Scientist: The target is a ribosomal L7Ae/L30e/S12e/Gadd45 family protein from a Nitrososphaerales archaeon.

Target sequence: MISKKDLEKVLRTIVKTGKVVIGSKEALRSVKGSKIVIYSSSLSEEKISNVVKECKSLEVPLMKFEGTSVDLGRICGRLYPISAMAIKSPGEGDLSLLIV

Starting minibinder: QYHFSDEEVEETIEEIIEEFRKIDPKLGEKAKKVFDYLDKEEKQGFVEIYLRASPEQREEYKKVWSEFIREYAKKLQ

Predicted starting complex, target first:
């Protein structure tokens, strides 16, 4: 379990120092080779349904962020919405804090 | 949670695009392509940020969003 403060710190470090694909269409097509995929709870279940199967098959963690795309953007230190993101490399971020 | 009507979202997105056209017509065309590609949830997010912003915040958002638009437009090739 991770607090929002700890989540914010981890995500900002990953976005600053790592490799991340953002955007619902771009991130959700980039599951292969990802360390984790994170999506906003505001994203429709229609868009996430096929990704759930792919993440399970490829053993890529799929994390639901409890908040809007604006909230996820803000917690990542961005002044624009992020509805989904695929973390390709965590850089200096600690992925273990994201994996349940 | 507040939801904007489809008409309100599209009107505001056009206003945002026009702001970018005023900066640079080429940036305005990239902005149109990017916003046409984004999902409804993402467009609602931009609209929420824009409509709640002060004039000073809107100037900062236009700078940050210009960079976002240029980078995102490259991915739409």

All structures and binding changes here are computed predictions, not measurements.

The first design is E42H+E48V+F68L. The binder's Glu42 hydrogen-bonds to target Ser24 and Ser83, Glu48 grazes target Val70, and Phe68 rests against target Ile22 and Tyr80. Claim: this is a better predicted binder than the start. Agree or disagree?

Colleague: Disagree; it is predicted to bind far worse. It has no reliable placement on the target. Losing the glutamate's hydrogen bonds is one plausible cause.

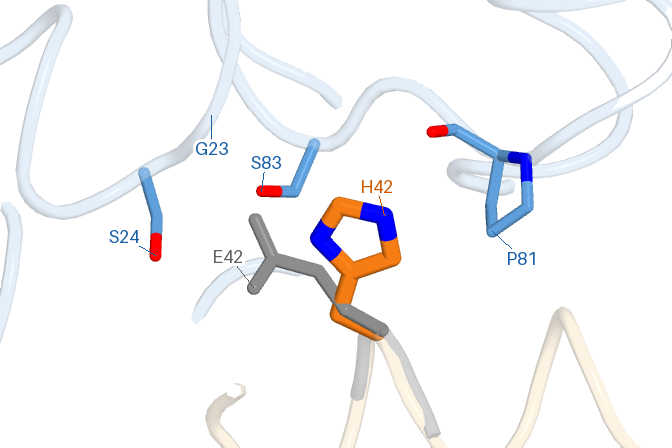
E42H overlaid on the earlier pose, with the old side chain gray, the new one orange, and target residues including Ser24 and Ser83 blue. Only one of the repeated predictions is pictured each time, with dashes for its possible hydrogen bonds; the text counts only contacts that most of the models share.

Scientist: Binder Tyr37 contacts target Lys25 and Glu26, Ile49 meets target Val70 and Tyr80, and Tyr72 touches target Glu26. Would Y37E+I49V+Y72W hurt the modelled grip?

Colleague: Yes, it is expected to weaken binding. Trp72 adds contact with target Ile22, but Glu37 keeps only the backbone hydrogen bond to Lys25, and Val49 falls short of Tyr80. The lost packing probably outweighs the addition.

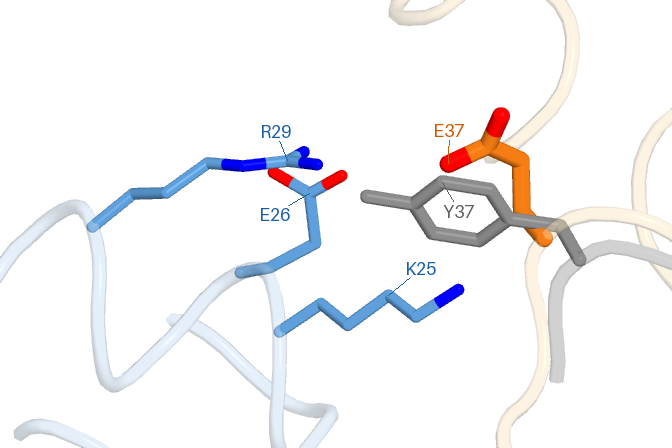
Y37E beside target Lys25, Glu26 and Arg29.

Scientist: Is Y37Q+W65F favourable? Binder Tyr37 hydrogen-bonds to target Glu26, and Trp65 to the backbone of target Leu79.

Colleague: No, the prediction is strongly unfavourable. Gln37 hydrogen-bonds to target Lys25 but loses the ring's packing and the Glu26 bond. Phe65 still touches target Tyr80 but lacks the indole NH that bonds to Leu79. Either loss could matter.

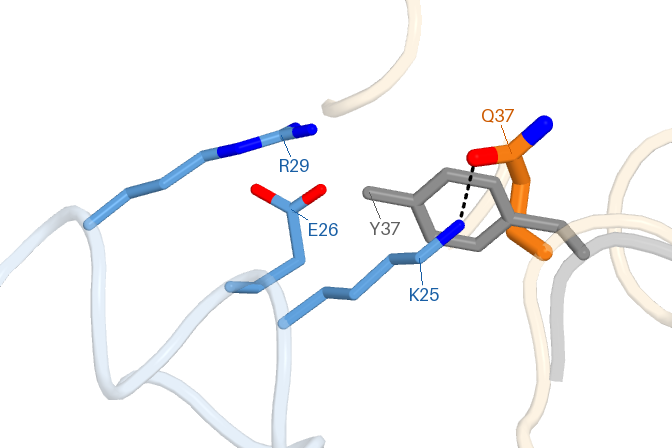
Y37Q beside target Lys25, Glu26 and Arg29.

Scientist: Say we put Y37E+E48K into the binder, replacing the ring on target Lys25 and the glutamate near target Val70. Gain, loss, or no real change?

Colleague: A predicted loss. Glu37 forms salt bridges with target Lys25 and Arg29 but sits near target Glu26, while Lys48 makes no lasting contact. Repulsion from Glu26 and the missing ring may cost more than the bridges return.

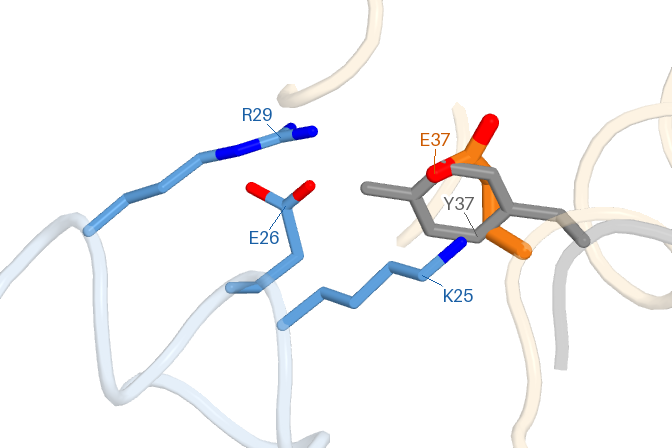
Y37E with target Lys25, Glu26 and Arg29.

Scientist: Binder Asp39, in a loop, contacts target Ser24 and Lys47, Glu42 bonds to target Ser24 and Ser83, and Val64 touches target Leu79. Claim: D39E+E42L+V64K improves predicted binding. Agree?

Colleague: Disagree; it comes out far worse in the model. Glu39 adds a salt bridge to Lys47, and Lys64 still touches Leu79. Leu42 lies against target Pro81, Ile82 and Ser83, but its side chain cannot hydrogen-bond to the serines, which is the likeliest problem.

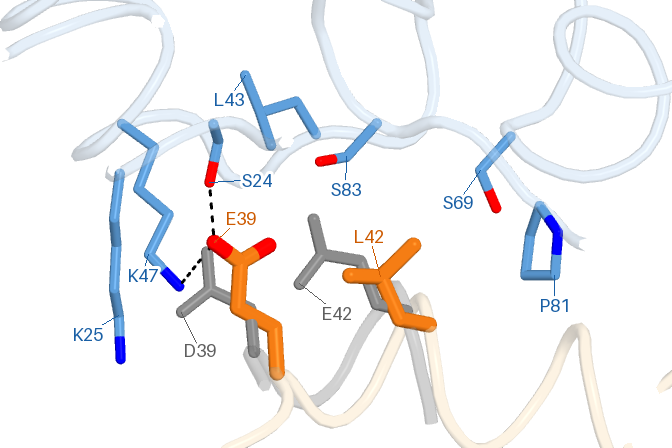
D39E+E42L among target residues including Ser24, Lys47, Pro81 and Ser83.

Scientist: In the binder's fourth helix, Glu60 only brushes target Leu79, and Lys62 has no stable target contact. Would E60I+K62I hurt?

Colleague: No, it is predicted to improve binding, and this becomes the best design so far. Neither isoleucine touches the target consistently, so the contacts don't explain the gain.

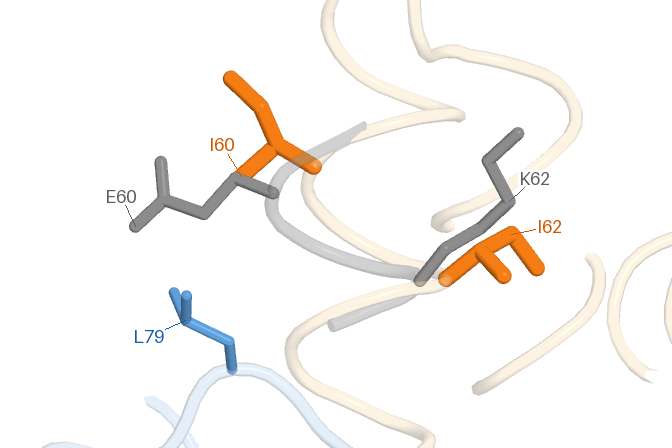
E60I+K62I with target Leu79.

Scientist: On that background, is E41Q+E42Q+G45A favourable? Binder Glu41 contacts target Leu43, Ser44 and Lys47, Glu42 holds the target serines, and Gly45 skims target Ser69, Val70 and Pro81.

Colleague: No, it is computed to be highly unfavourable, with no dependable pose. Glutamine keeps glutamate's size but drops its charge, so charge may matter here. Alanine's methyl group could also crowd the interface.

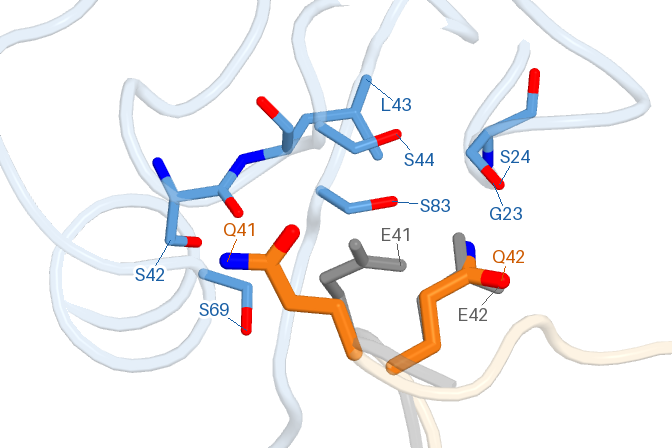
E41Q+E42Q overlaid on the earlier pose, near target Ser24, Leu43, Ser44 and Ser83.

Scientist: Suppose we make Y37F+I49L. Binder Tyr37 lies against target Lys25 and Glu26, and Ile49 against target Val70 and Tyr80. Gain, loss, or neither?

Colleague: No real change is predicted, so neither substitution is kept. Phe37 retains Lys25 but loses Glu26, Leu49 touches only Val70, and binder Asp39 gains a salt bridge to Lys25. The ring at 37 may matter more than its hydroxyl.

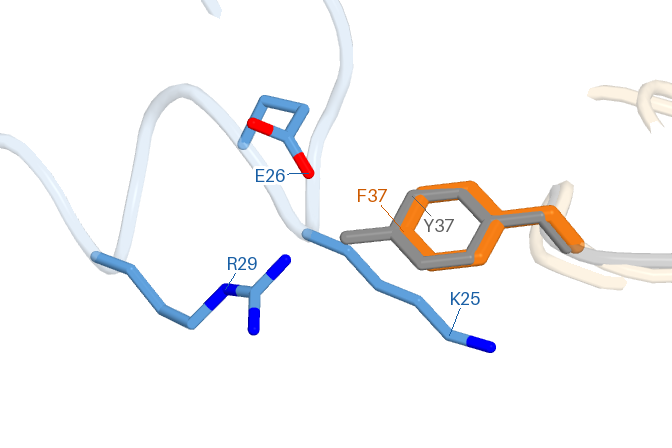
Y37F beside target Lys25, Glu26 and Arg29.

Scientist: Binder Glu41 pairs with target Lys47, Glu42 with the target serines, and Phe68 with target Tyr80. Claim: E41Q+E42A+F68M beats the best design so far. Agree or disagree?

Colleague: Disagree; predicted binding is much weaker, and the pose is uncertain. Removing both carboxylates from the binder's third helix probably contributes, though methionine's effect can't be separated out.

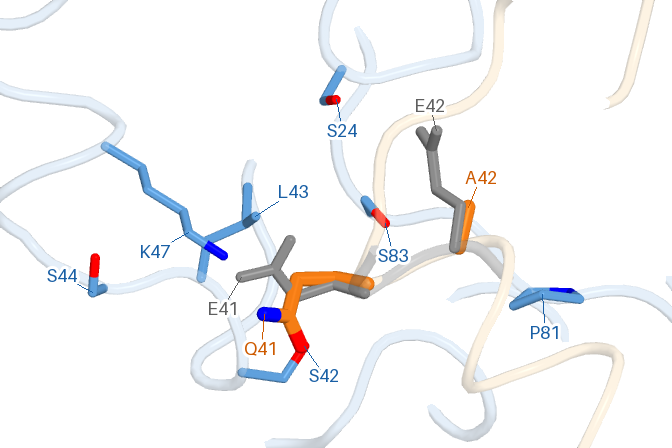
E41Q+E42A near target Ser24, Ser44, Lys47 and Ser83.

Scientist: Would F46G+I49Y+K75H loosen the modelled grip? Binder Phe46 covers target Tyr80 and Pro81, Ile49 meets target Val70 and Tyr80, and Lys75 grazes target Ile22.

Colleague: Yes, a large weakening is expected, and no clear binding arrangement emerges. Glycine removes a whole hydrophobic side chain, and tyrosine may be too bulky at 49.

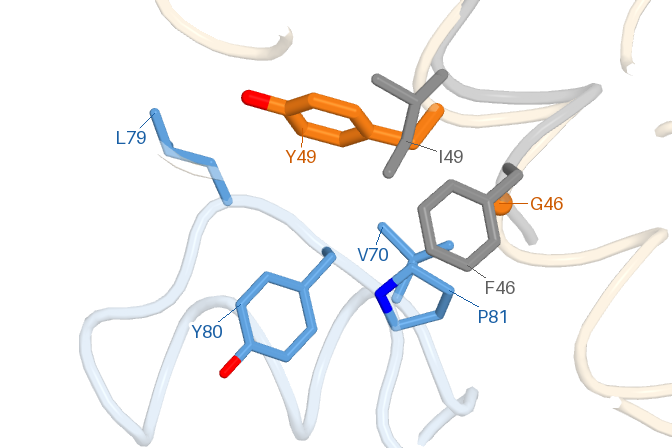
F46G+I49Y with target Val70, Leu79, Tyr80 and Pro81.

Scientist: Could you say whether E42R+F46E+I49D is favourable? It replaces the binder's serine-binding glutamate and its packing against target Val70, Tyr80 and Pro81.

Colleague: It is predicted to be very unfavourable. The new contacts can't be trusted, but reversing the charge at 42 and pressing carboxylates against a hydrophobic patch are both likely to be costly.

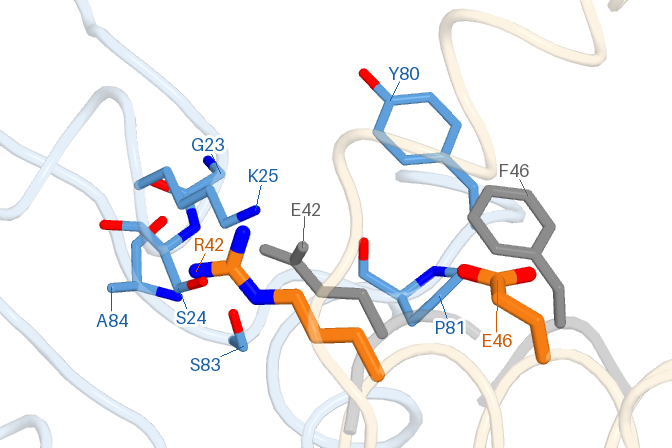
E42R+F46E overlaid on the earlier pose, near target Ser24, Tyr80, Pro81 and Ser83.

Scientist: Say we introduce D39W+G45W. Binder Asp39 bonds to target Ser24 and Lys47, and Gly45 lies close to target Ser69, Val70 and Pro81. Gain, loss, or no change?

Colleague: A large predicted loss, without a credible pose. Tryptophan probably can't fit where glycine sits, and the loop also gives up its negative charge.

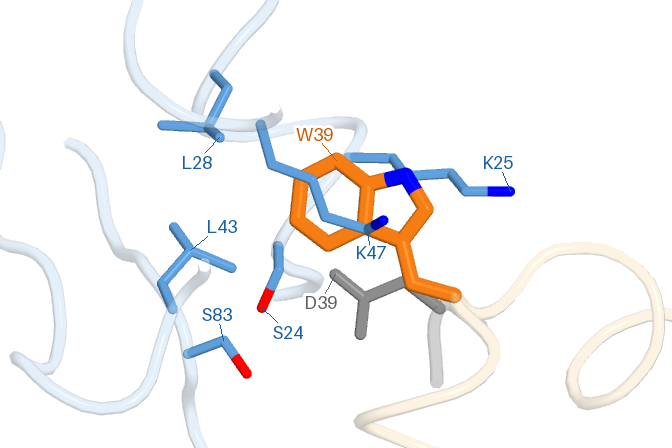
D39W near target Ser24, Lys25 and Lys47.

Scientist: Binder Lys40 has no regular target partner, while Phe46 sits on target Tyr80 and Pro81. Claim: K40E+F46L binds better in the model. Agree?

Colleague: Disagree; it is predicted to bind far worse. Leu46 keeps Pro81 but loses Tyr80. Binder Asp39 and Glu41 find new hydrogen bonds but lose their salt bridges to target Lys47. The ring at 46 looks important, although Glu40 could contribute to the rearrangement.

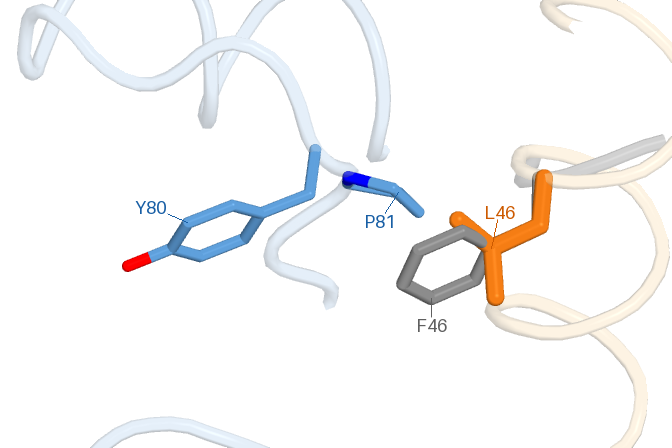
F46L with target Tyr80 and Pro81.

Scientist: Binder Phe46, Ile49 and Phe68 all touch target Tyr80. Would F46I+I49Y+F68Y hurt?

Colleague: Yes, computed binding falls sharply, and the binder's placement is unresolved. Reshaping these side chains together may spoil the fit around Tyr80, but no single one can be blamed.

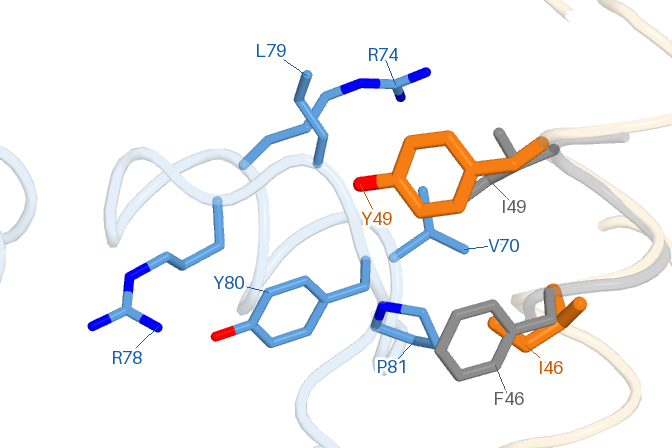
F46I+I49Y near target Val70, Leu79, Tyr80 and Pro81.

Scientist: Is I49L+V64A a favourable change? Binder Ile49 contacts target Val70 and Tyr80, and Val64 contacts target Leu79.

Colleague: Yes, it is predicted to be favourable, and it becomes the best design so far. Leu49 and Ala64 keep those partners, while binder Trp65 gains packing against Tyr80 and Glu41 loses contact with target Leu43. The hydrophobic side chains may settle together better, through either substitution or both.

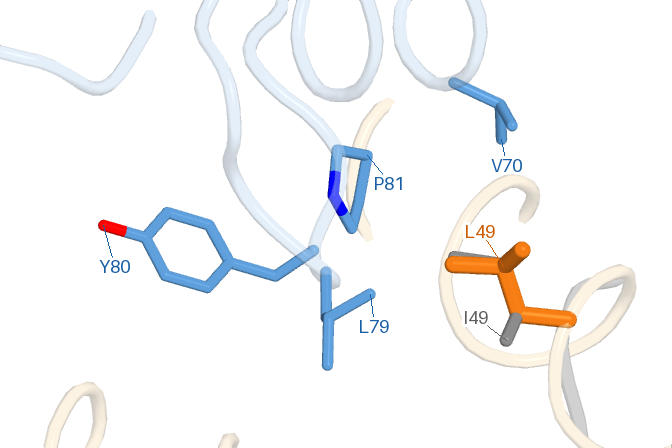
I49L with target Val70, Leu79, Tyr80 and Pro81.

Scientist: Suppose we add Y72K+K75R. Binder Tyr72 leans on target Glu26, and Lys75 only just reaches target Ile22 and Glu26. Gain, loss, or no real change?

Colleague: No real change in the prediction, so the pair isn't kept. Both new residues form salt bridges with Glu26, and Lys72 bonds to the Ile22 backbone. Binder Tyr37 loses its hydrogen bond to Glu26, which may offset those additions.

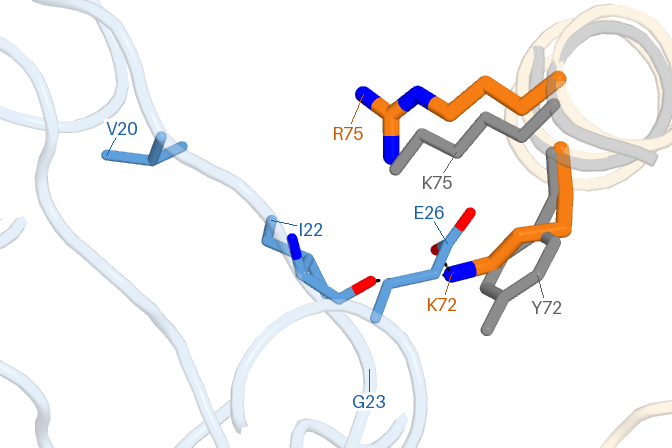
Y72K+K75R near target Ile22 and Glu26.

Scientist: Binder Tyr50 makes no persistent target contact, Phe68 touches target Ile22 and Tyr80, and Tyr72 touches target Glu26. Claim: Y50W+F68Y+Y72K improves on the best design so far. Agree or disagree?

Colleague: Agree, it is predicted to bind better, and all three carry forward. Lys72 again bonds to Glu26 and the Ile22 backbone, Tyr68 keeps only Tyr80, and Trp50 has no steady partner on the target. Binder Glu41 gains contacts with target Leu43 and Ser44, while Tyr37 loses its Glu26 hydrogen bond. Since Y72K+K75R is neutral, Trp50 or Tyr68 may help, perhaps by adjusting how the helices sit.

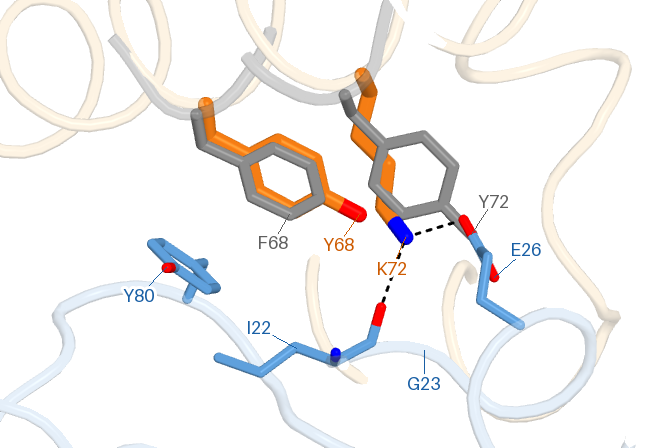
F68Y+Y72K with target Ile22, Glu26 and Tyr80.

Scientist: Is D39L+E42V favourable? Binder Asp39 now bonds to target Ser24 and Lys25, and Glu42 to target Ser24 and Ser83.

Colleague: No, it is modelled as unfavourable. Leu39 rests against target Ser24, Lys25 and Lys47, Val42 hardly reaches the serines, and binder Leu49 loses target Tyr80. Nonpolar contact seems a poor replacement for these polar bonds.

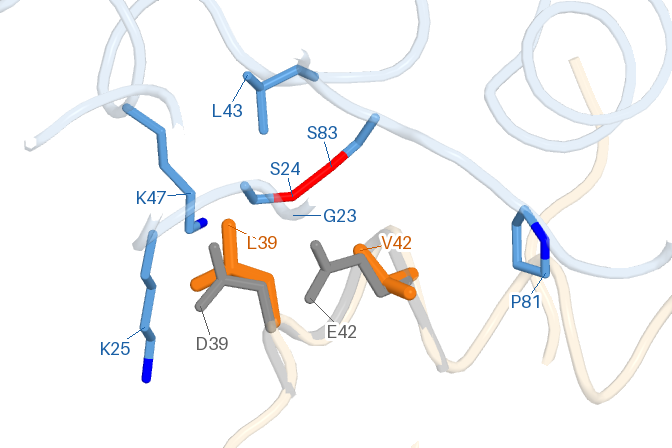
D39L+E42V near target Ser24, Lys25, Lys47 and Ser83.

Scientist: Say we make E42A+K72N, where binder Glu42 holds the target serines and Lys72 holds target Ile22 and Glu26. Gain, loss, or neither?

Colleague: A large loss is predicted. Ala42 makes only glancing contact, Asn72 has no lasting target partner, and binder Glu41 trades its bonds with target Ser44 and Lys47 for contacts with target Ser42 and Ser69. Both replacements are probably too short, and both lack the original charge.

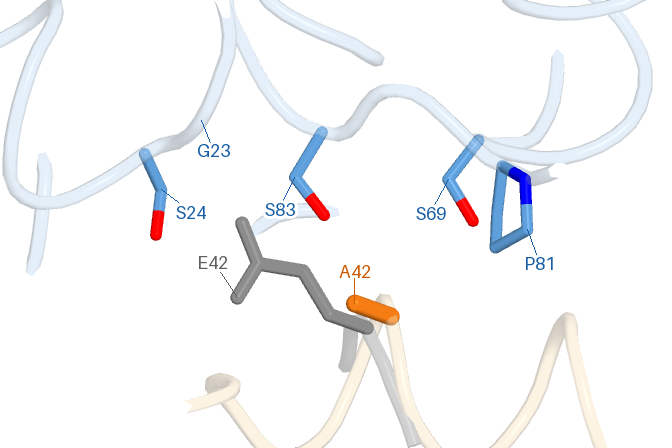
E42A near target Ser24, Ser69, Pro81 and Ser83.

Scientist: Which design is best overall?

Colleague: The one carrying I49L+Y50W+E60I+K62I+V64A+F68Y+Y72K. It is predicted to bind far better than the start, and its interface is modelled with confidence.

Final sequence: QYHFSDEEVEETIEEIIEEFRKIDPKLGEKAKKVFDYLDKEEKQGFVELWLRASPEQREIYIKAWSEYIREKAKKLQ

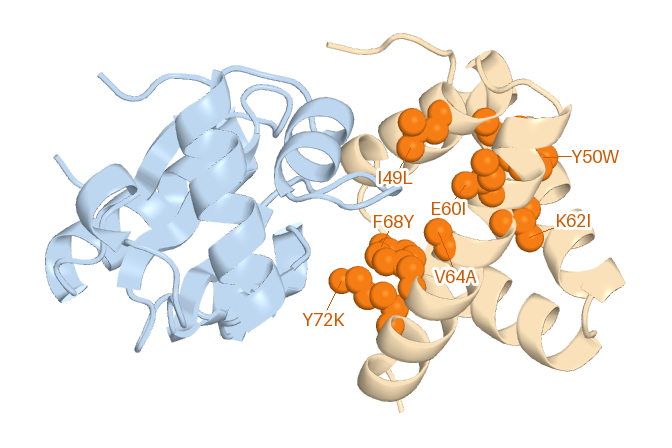
The final complex, with the target pale blue, the binder pale orange, and side chains that differ from the start as orange spheres.

Scientist: What does this target want from a binder?

Colleague: The predictions favour an acidic cluster beside a hydrophobic one. Binder Glu42 hydrogen-bonds to target Ser24 and Ser83, and every design replacing it fares worse. Nearby, binder Asp39 and Glu41 pair with target Lys25 and Lys47.

Against the target's Val70, Leu79, Tyr80 and Pro81, they favour binder Phe46, leucine or isoleucine at 49, a small nonpolar residue at 64 and an aromatic ring at 68. Binder Tyr61 also rests on Leu79, and Trp65 bonds to its backbone. Around target Lys25 and Glu26, an aromatic ring suits binder position 37, and lysine is a workable choice at 72.

They argue against stripping the acidic cluster's charge, losing the ring at 37 or 46, enlarging Gly45, or placing tyrosine or aspartate at 49. Because every substitution comes with others, each of these preferences is an inference from combinations.